# Nanobody variants against TsaE

The target was the tRNA threonylcarbamoyladenosine biosynthesis protein TsaE from Desulfurellales.

Target sequence: MIYNIKTLSQTKKIAQEFAQIIKNKNQAIIFLKGDLGSGKTTFVRFVLHYLGIKDFKGSPSFTIAHEYYTKEKKVIHMDLYRIQTKEELLNAGIFEYFDQVAIFFIEWPNLLEIKPDIVIEFNSTIKQRSIGIDWATN

Starting nanobody, numbered sequentially along the chain: QLQLVESGGGLVQAGGSLRLSCTASGSASVMGWFRQGPGKEREFVAVITKRRGITYYVDSVKGRFTISRDNAKNTLYLQMNSLKSEDTAVYYCAAILPGERGKQYWGKGTRVTVSS

Structure prediction before any mutation:
């Protein structure tokens, strides 16, 4: 499903709808694909807000991951921008996180060769911004 | 203290297959294989997670090697197909225990020799 975005309010509405869908999941791996400034981190902030998480810590580009908790589930926000090799993924302890029951939002998942549950694509051109949400079929 | 014991190494002709096993003395959240070829640094081969079974491979072995684990037996496997001379190495089992992120346990290794 593709959403054309002209305002921040439209992004918030999509994030609210997405949060309602994932609220009933114990776990999910969500890939966030798009260039710098395409809206990935802003979308995560809004989704976390609608899940009841008010203390958004920003993108974890330096710390690799930020952990959040609701009453019922764990949410892990990852940013792999600074990871350049498969050995760096291993040494950063990334795969330890994946053994946990959590909702994962992963920015810059390019080196991950794992199967996501959801792919969100953020496209930004001079004329248009869009958010595409693709649910993996199983 | 986790103990890891590898087995299944040996001499095999190029194009052949070999299956490595690693038995752990306890349950690990992440298990994997590394190898060290003659005159080379140790390199990552593959990892697998316990609960989700997520696998990750170095590019040089993708499509030829398959990592798997039997959680009931605390046993890790590496199926190696279409073996090449550059796969000749000592293969090490590695593991990370739950809650001990950043601490890795290692086996003594098993030797694989691929003859041409």
């Amino acid at each position: 499903m593709i959403y054309n975005i002209k305002t921040l309010s439209q992004t918030k509405k999509i994030a609210q709808e997405f949060a309602q869908i994932i609220k009933n999941k114990n776990q999910a791996i969500i890939f966030l694909k798009g260039d710098l400034g395409s809206g990935k981190t802003t979308f995560v902030r809004f989704v976390l807000h609608y899940l009841g998480i008010k203390d958004f810590k920003g993108s974890p580009s330096f710390t690799i991951a930020h952990e959040y908790y609701t009453k019922e589930k764990k949410v892990i926000h990852m940013d792999l921008y600074r990871i350049q090799t498969k050995e760096e993924l291993l040494n950063a302890g990334i795969f330890e996180y994946f053994d946990q029951v959590a909702i994962f939002f992963i920015e810059w998942p390019n080196l991950l060769e794992i199967k996501p549950d959801i792919v969100i694509e953020f496209n930004s051109t001079i004329k248009q911004r869009s958010i595409g949400i693709d649910w993996a079929t199983n | 203290q986790l103990q890891l014991v590898e087995s299944g190494g040996g001499l095999v002709q190029a194009g052949g297959s070999l299956r490595l096993s690693c038995t752990a003395s306890g349950s690990a959240s992440v298990m994997g294989w590394f190898r060290q070829g003659p005159g080379k640094e140790r390199e990552f081969v593959a990892v697998i997670t316990k609960r989700r079974g997520i696998t990750y491979y170095v590019d040089s072995v993708k499509g030829r090697f398959t990592i798997s684990r039997d959680n009931a037996k605390n046993t890790l496997y590496l199926q190696m197909n279409s073996l090449k001379s550059e796969d000749t190495a000592v293969y090490y089992c590695a593991a990370i225990l739950p809650g001990e992120r950043g601490k890795q346990y290692w086996g003594k290794g098993t030797r694989v020799t691929v003859s041409s």

All structures and binding outcomes here were computed predictions, and none was measured.

## The region around target F95 and D99

Round 1 applied K50N/R51N/Y56T to the starting binder. K50 and R51 had hydrogen-bonded to target D99, with R51 also reaching target Q27, Q100 and V101, while Y56 had lain among target K86, L89, F95 and L111 to E113. Per the model, the swaps probably left recognition intact, and the start remained the current lead. N51 held target D99, T56 kept target F95 and E113, and binder R42 gained a salt bridge to target E87, perhaps offsetting the lost contacts.

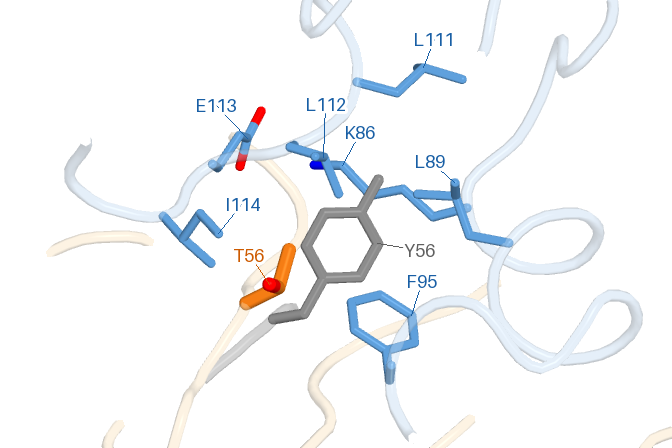
Y56T, with the old side chain gray, the new one orange, and target residues including K86, L89, F95 and E113 blue. In every panel, a dashed line is a polar contact in that particular model; a bond that most other predictions lack is treated as absent in the text.

Round 2 tried K50R/E100Q/Q104Y. Only K50 had made steady contact, through a backbone hydrogen bond to target D99. The predicted outcome was a gain in binding, and the variant became the current lead. R50 kept that bond, Q100 stayed free and Y104 grazed target L90. Binder S29 and V47 settled against target D99 and L90, respectively, so closer packing may have helped, though no swap was isolated.

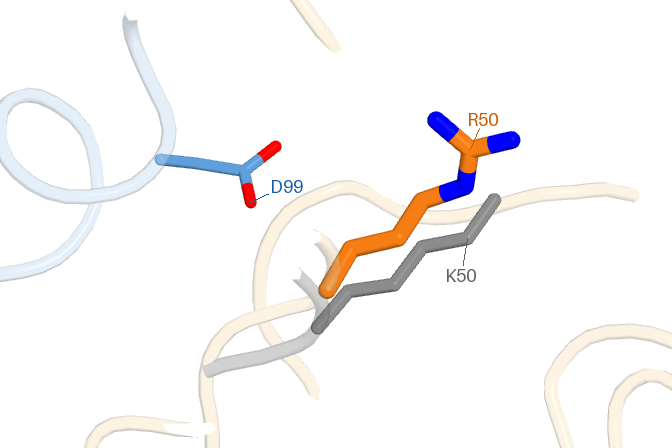
K50R beside target D99.

Round 3 made T49V/R52S. T49 had rested on target F95, and R52 had touched target I29 and paired with target D117. The predicted verdict was stabilizing for binding, and both swaps were carried forward. V49 reached target F95, F98 and D99, while S52 hydrogen-bonded to the backbone of target F98. Valine has a methyl where threonine has a hydroxyl, which plausibly suited this aromatic patch.

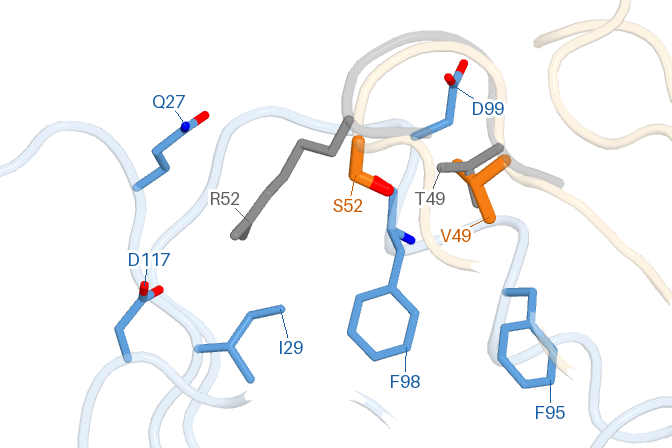
T49V/R52S with target I29, F95, F98, D99 and D117.

Round 4 restored two starting residues with S52R/Q100E. S52 had bonded to the target F98 backbone, and Q100 had skimmed target E96. Per the model, the pair probably enhanced recognition, making this the current lead. R52 lay along target Q27 and I29 and hydrogen-bonded to the former, the likelier explanation since E100 remained peripheral. This design differed from the round 2 lead only by T49V, which showed that the valine itself improved the prediction.

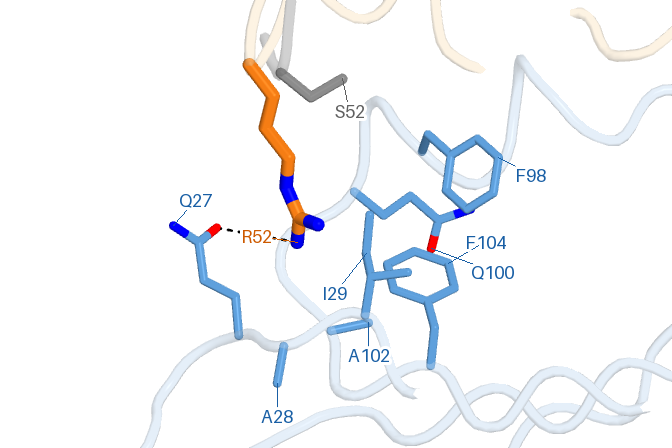
S52R with target Q27, I29 and F98.

## Target E96, Y97 and their helix

Round 5 tested R101K/G102P. R101 had leaned on target E96 and Y97 and hydrogen-bonded to the latter, while the G102 backbone had bonded to target E96. The computed outcome was a loss of binding, so the lead stood. K101 made no steady contact and P102 lost the bond. Lysine's shorter reach and proline's missing amide hydrogen were both plausible causes.

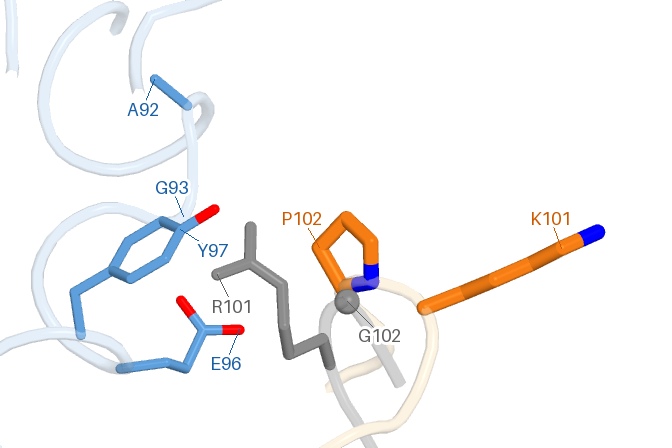
R101K/G102P with target A92, G93, E96 and Y97.

Round 6 combined R50G/R101F/Y104W. In the current lead, R50 formed a salt bridge with target D99, R101 engaged target E96 and Y97, and Y104 brushed target L90. The predicted verdict was strongly destabilizing for binding, and the swaps were dropped. The model could not place the binder reliably, leaving no contacts to interpret. Removing arginines beside two target acids may have been too costly.

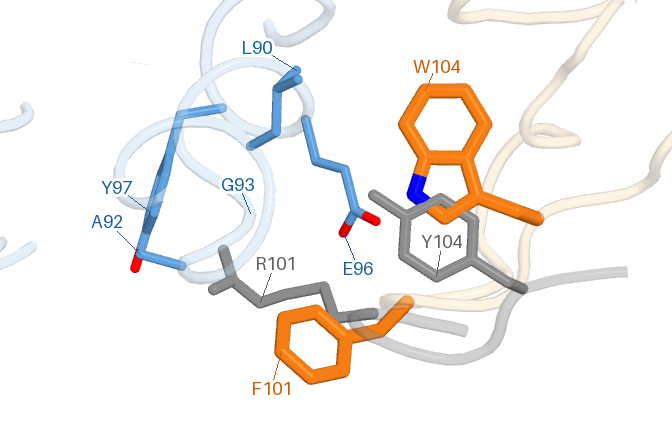
R101F/Y104W with target L90, E96 and Y97.

Round 7 introduced R52V/R101F, replacing the arginine at target Q27 and I29 and the one at target E96 and Y97. Per the model, this probably impaired recognition severely. V52 only grazed target Q27 and F98, and F101 kept its predecessor's neighbors without hydrogen bonding. Lost reach and polarity were likely reasons, though the cost could not be divided between the sites.

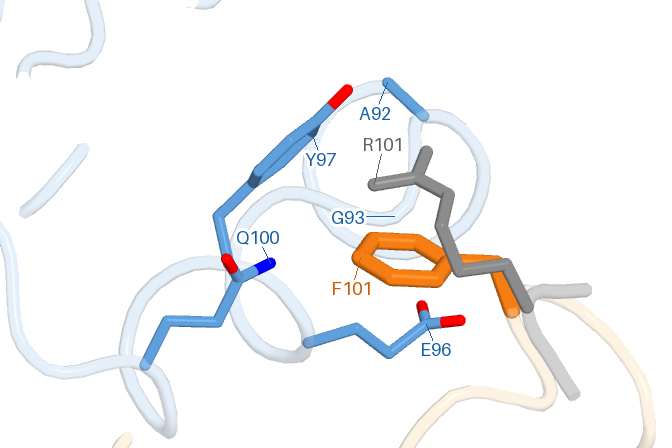
R101F near target G93, E96 and Y97.

Round 8 made V49I/I96H. V49 had sat against target F95, F98 and D99, and I96 against target E96. The predicted outcome was a large loss of binding. I49 kept the same partners and H96 added a hydrogen bond to target E96, but binder V47 left target L90, I54 left target F95, and R101 lost its bond to target Y97. The larger side chains may have disturbed the surrounding fit.

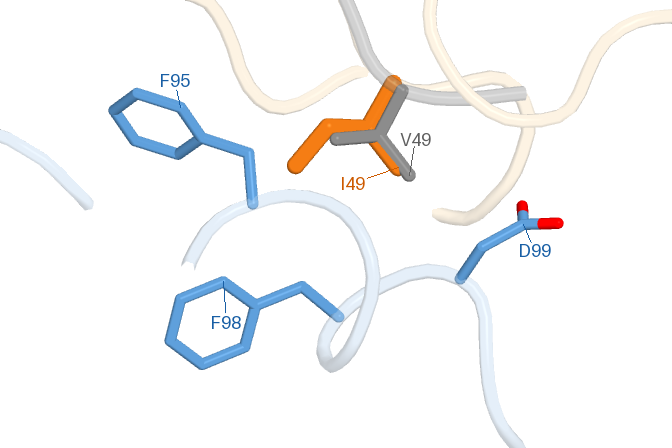
V49I against target F95, F98 and D99.

Round 9 tried S29N/I96F, at residues that had touched target D99 and E96, respectively. The modelled verdict was strongly destabilizing for binding. N29 hydrogen-bonded to target D99, but F96 met target L90 instead, and binder V49 lost target F98. The bulky ring may have shifted the binder on the helix, at a cost the new bond did not repay.

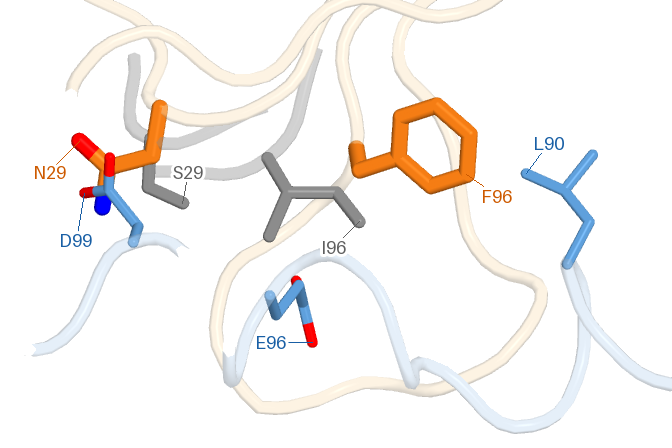
I96F/S29N with target L90, E96 and D99.

Round 10 tested V49T/Y104F. V49 had spanned target F95, F98 and D99, whereas Y104 had only just reached target L90. Per the model, recognition was probably much impaired. T49 retained only target F95, and F104 had no steady partner. This agreed with the earlier advantage of valine, although losing the tyrosine hydroxyl could also have mattered.

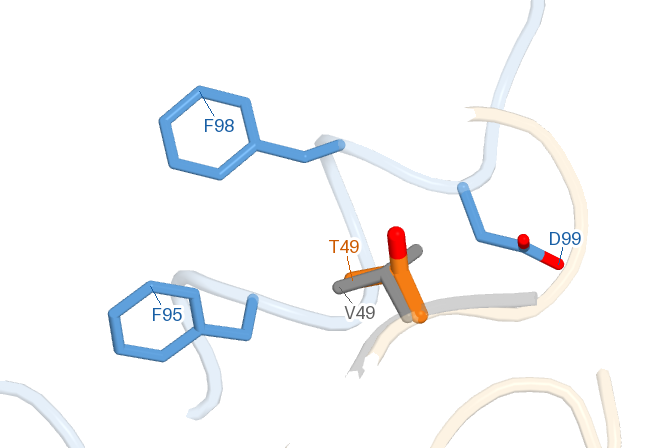
V49T against target F95, F98 and D99.

Round 11 applied R50P/T55D/G102R. R50 had paired with target D99, T55 had skirted target E113 and I114, and the G102 backbone had bonded to target E96. The computed outcome was a large loss of binding. R102 preserved its backbone bond, but P50 and D55 had no steady contacts, and binder R51 lost its backbone bond to target D99. Proline may have distorted the loop, and target E113 may have repelled the aspartate.

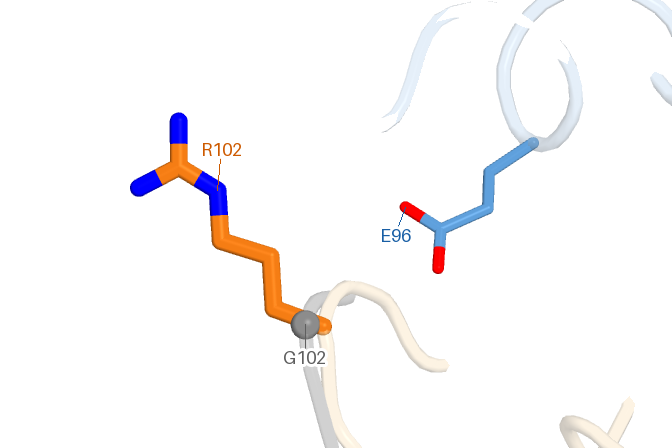
G102R beside target E96.

## The surface around target L90 and F95

Round 12 made V30I/G99N. V30 had contacted target F95 and E96, while G99 had no regular partner. The predicted verdict was neutral for binding, and the lead was kept. I30 held the same contacts and N99 stayed free, suggesting room for modest changes. Binder R101 lost its hydrogen bond to target Y97, so that bond alone seemed dispensable.

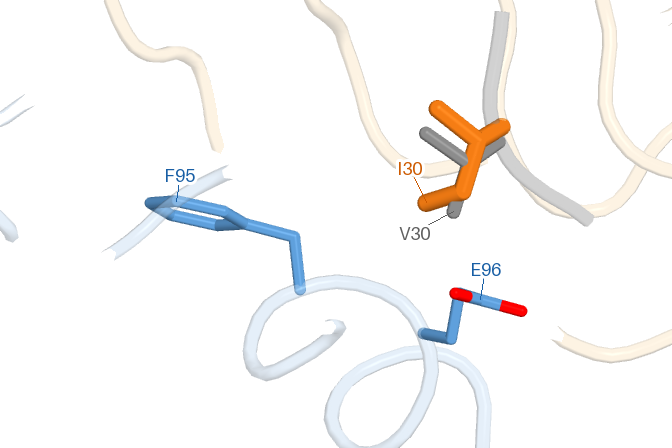
V30I with target F95 and E96.

Round 13 paired V47F/R101F. V47 had nestled against target L90 and F95, and R101 against target E96 and Y97. Per the model, the swaps probably impaired recognition. F47 kept only target L90, and F101 packed without hydrogen bonding. Binder Y56 and Y57 lost their bonds to target L111 and K86, respectively. Crowding at binder position 47 or lost charge at 101 could have been responsible.

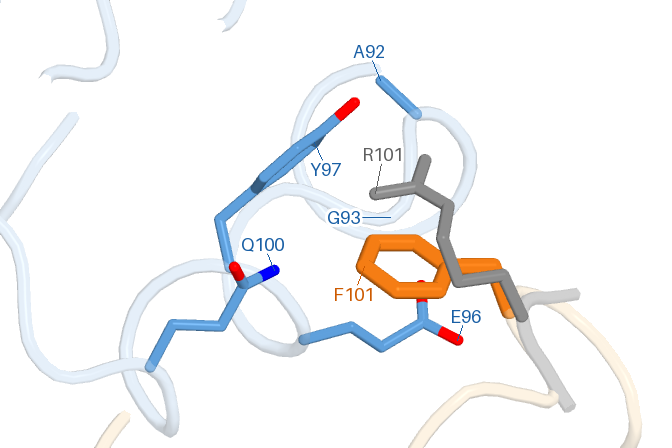
R101F with target A92, E96, Y97 and Q100.

Round 14 tried V49T/E100Q/K103F. V49 had covered target F95, F98 and D99, E100 had brushed target E96, and K103 had lacked steady contact. The predicted outcome was a loss of binding. Q100 remained marginal and F103 reached target L90, but T49 again kept only target F95. The added aromatic contact apparently did not compensate for the thinner packing.

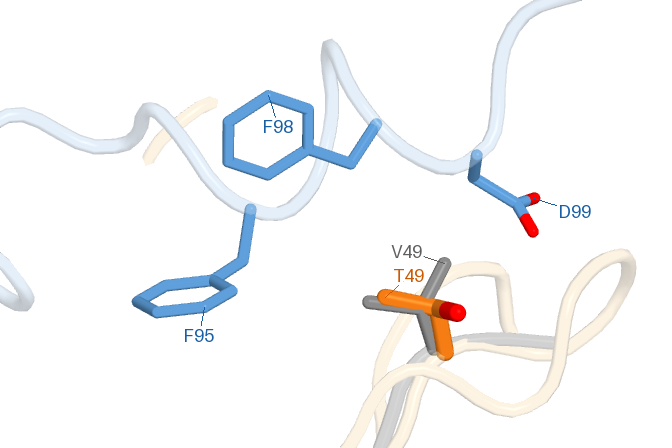
V49T beside target F95, F98 and D99.

Round 15 tested V47W/Y56F. V47 had touched target L90 and F95, and Y56 had lain against target K86, L89 and F95 while bonding to the target L111 backbone. The modelled verdict was destabilizing for binding. Both new rings kept those packing partners, but the bond vanished, binder V30 left target F95, and Y57 lost its bond to target K86. Since round 1 had tolerated losing Y56, bulk at binder position 47 was the likelier, though unproven, cause.

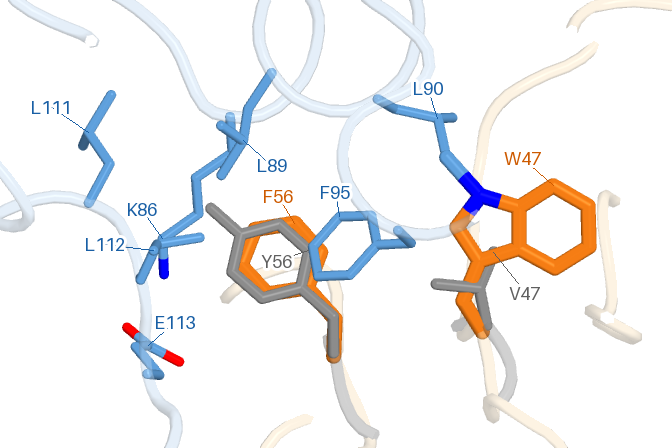
Y56F/V47W with target K86, L89, L90, F95 and L111.

## The polar rim at target Q27, Y97 and D99

Round 16 introduced V49K/R51K. V49 had occupied the patch at target F95 and F98, and R51 had hydrogen-bonded to target Q27 and D99. Per the model, recognition was probably greatly impaired. No dependable binding arrangement emerged, so contacts could not explain the result. Burying a lysine's charge against aromatic rings was a plausible penalty.

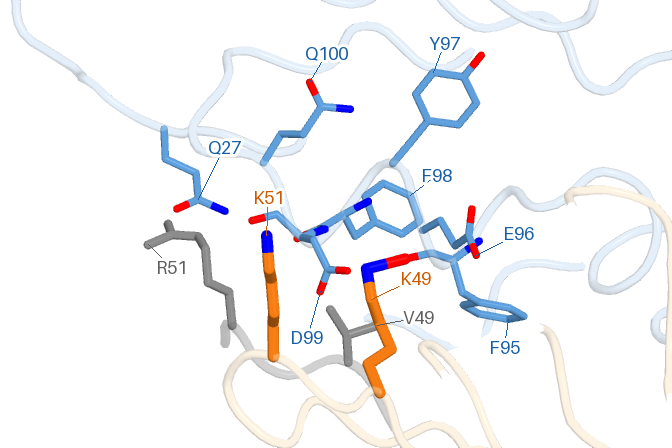
V49K/R51K with target Q27, F95, F98 and D99.

Round 17 made T55H/R101N. T55 had lightly touched target E113 and I114, and R101 had engaged target E96 and Y97. The computed outcome was a large loss of binding. H55 stayed at the margin, N101 reached only target E96, and binder Y57 lost its bond to target K86. A short, neutral asparagine was probably a poor substitute for arginine here.

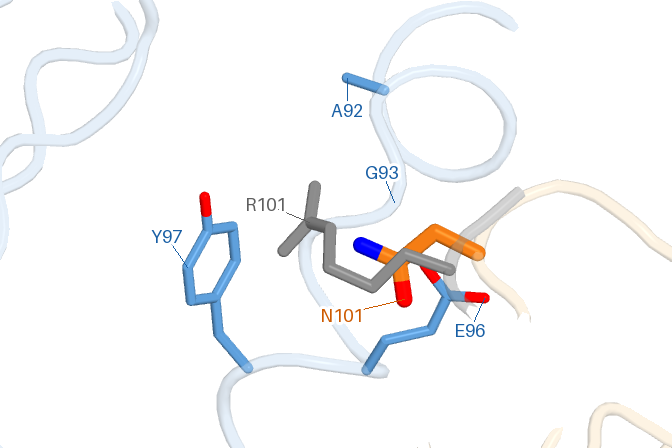
R101N with target A92, G93, E96 and Y97.

Round 18 combined V30Y/R50H/R51E. V30 had rested on target F95 and E96, while both arginines had held target D99. The predicted verdict was strongly destabilizing for binding. The binder's placement was too uncertain to read contacts from. Trading positive charge for negative beside target D99 may have caused repulsion, and the tyrosine may have crowded the interface.

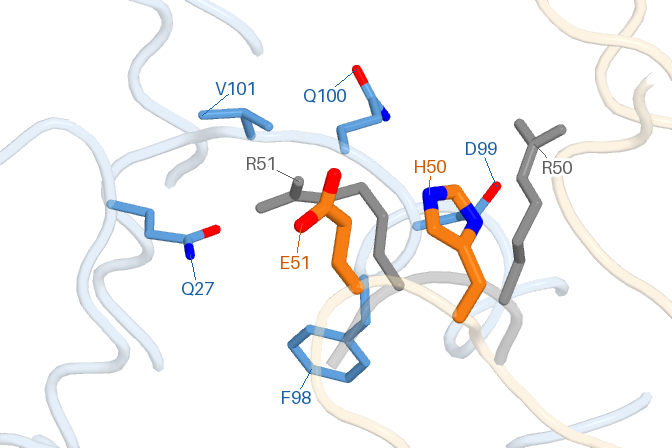
R51E/R50H with target Q27, D99 and V101.

## The whole interface

The best design was the round 4 lead, which carried T49V/K50R/Q104Y and was predicted to bind far better than the start.

Final sequence: QLQLVESGGGLVQAGGSLRLSCTASGSASVMGWFRQGPGKEREFVAVIVRRRGITYYVDSVKGRFTISRDNAKNTLYLQMNSLKSEDTAVYYCAAILPGERGKYYWGKGTRVTVSS

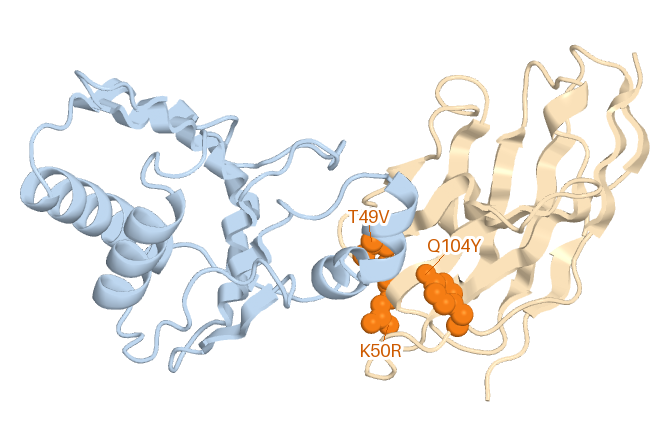
The final complex, with the target pale blue, the binder pale orange and the side chains that differ from the start as orange spheres.

The predictions favored compact hydrophobic side chains against target L90, F95 and F98. Binder V49 had the clearest support, with V47 and I96 suggested by combined swaps, and either valine or isoleucine fitted position 30. Around that core they favored long, positive side chains: R50 at target D99, R52 at target Q27 and I29, and R101 at target E96 and Y97. Binder R51 and Y56 made broad contacts but were replaceable in one combination.

The predictions disfavored variants with polar or charged residues at binder position 49, rings at 47 or 96, proline at 50 or 102, acid facing target D99, or any tested replacement of R101. Most of these warnings rested on swaps made together, and an added hydrogen bond did not rescue variants that lost packing elsewhere.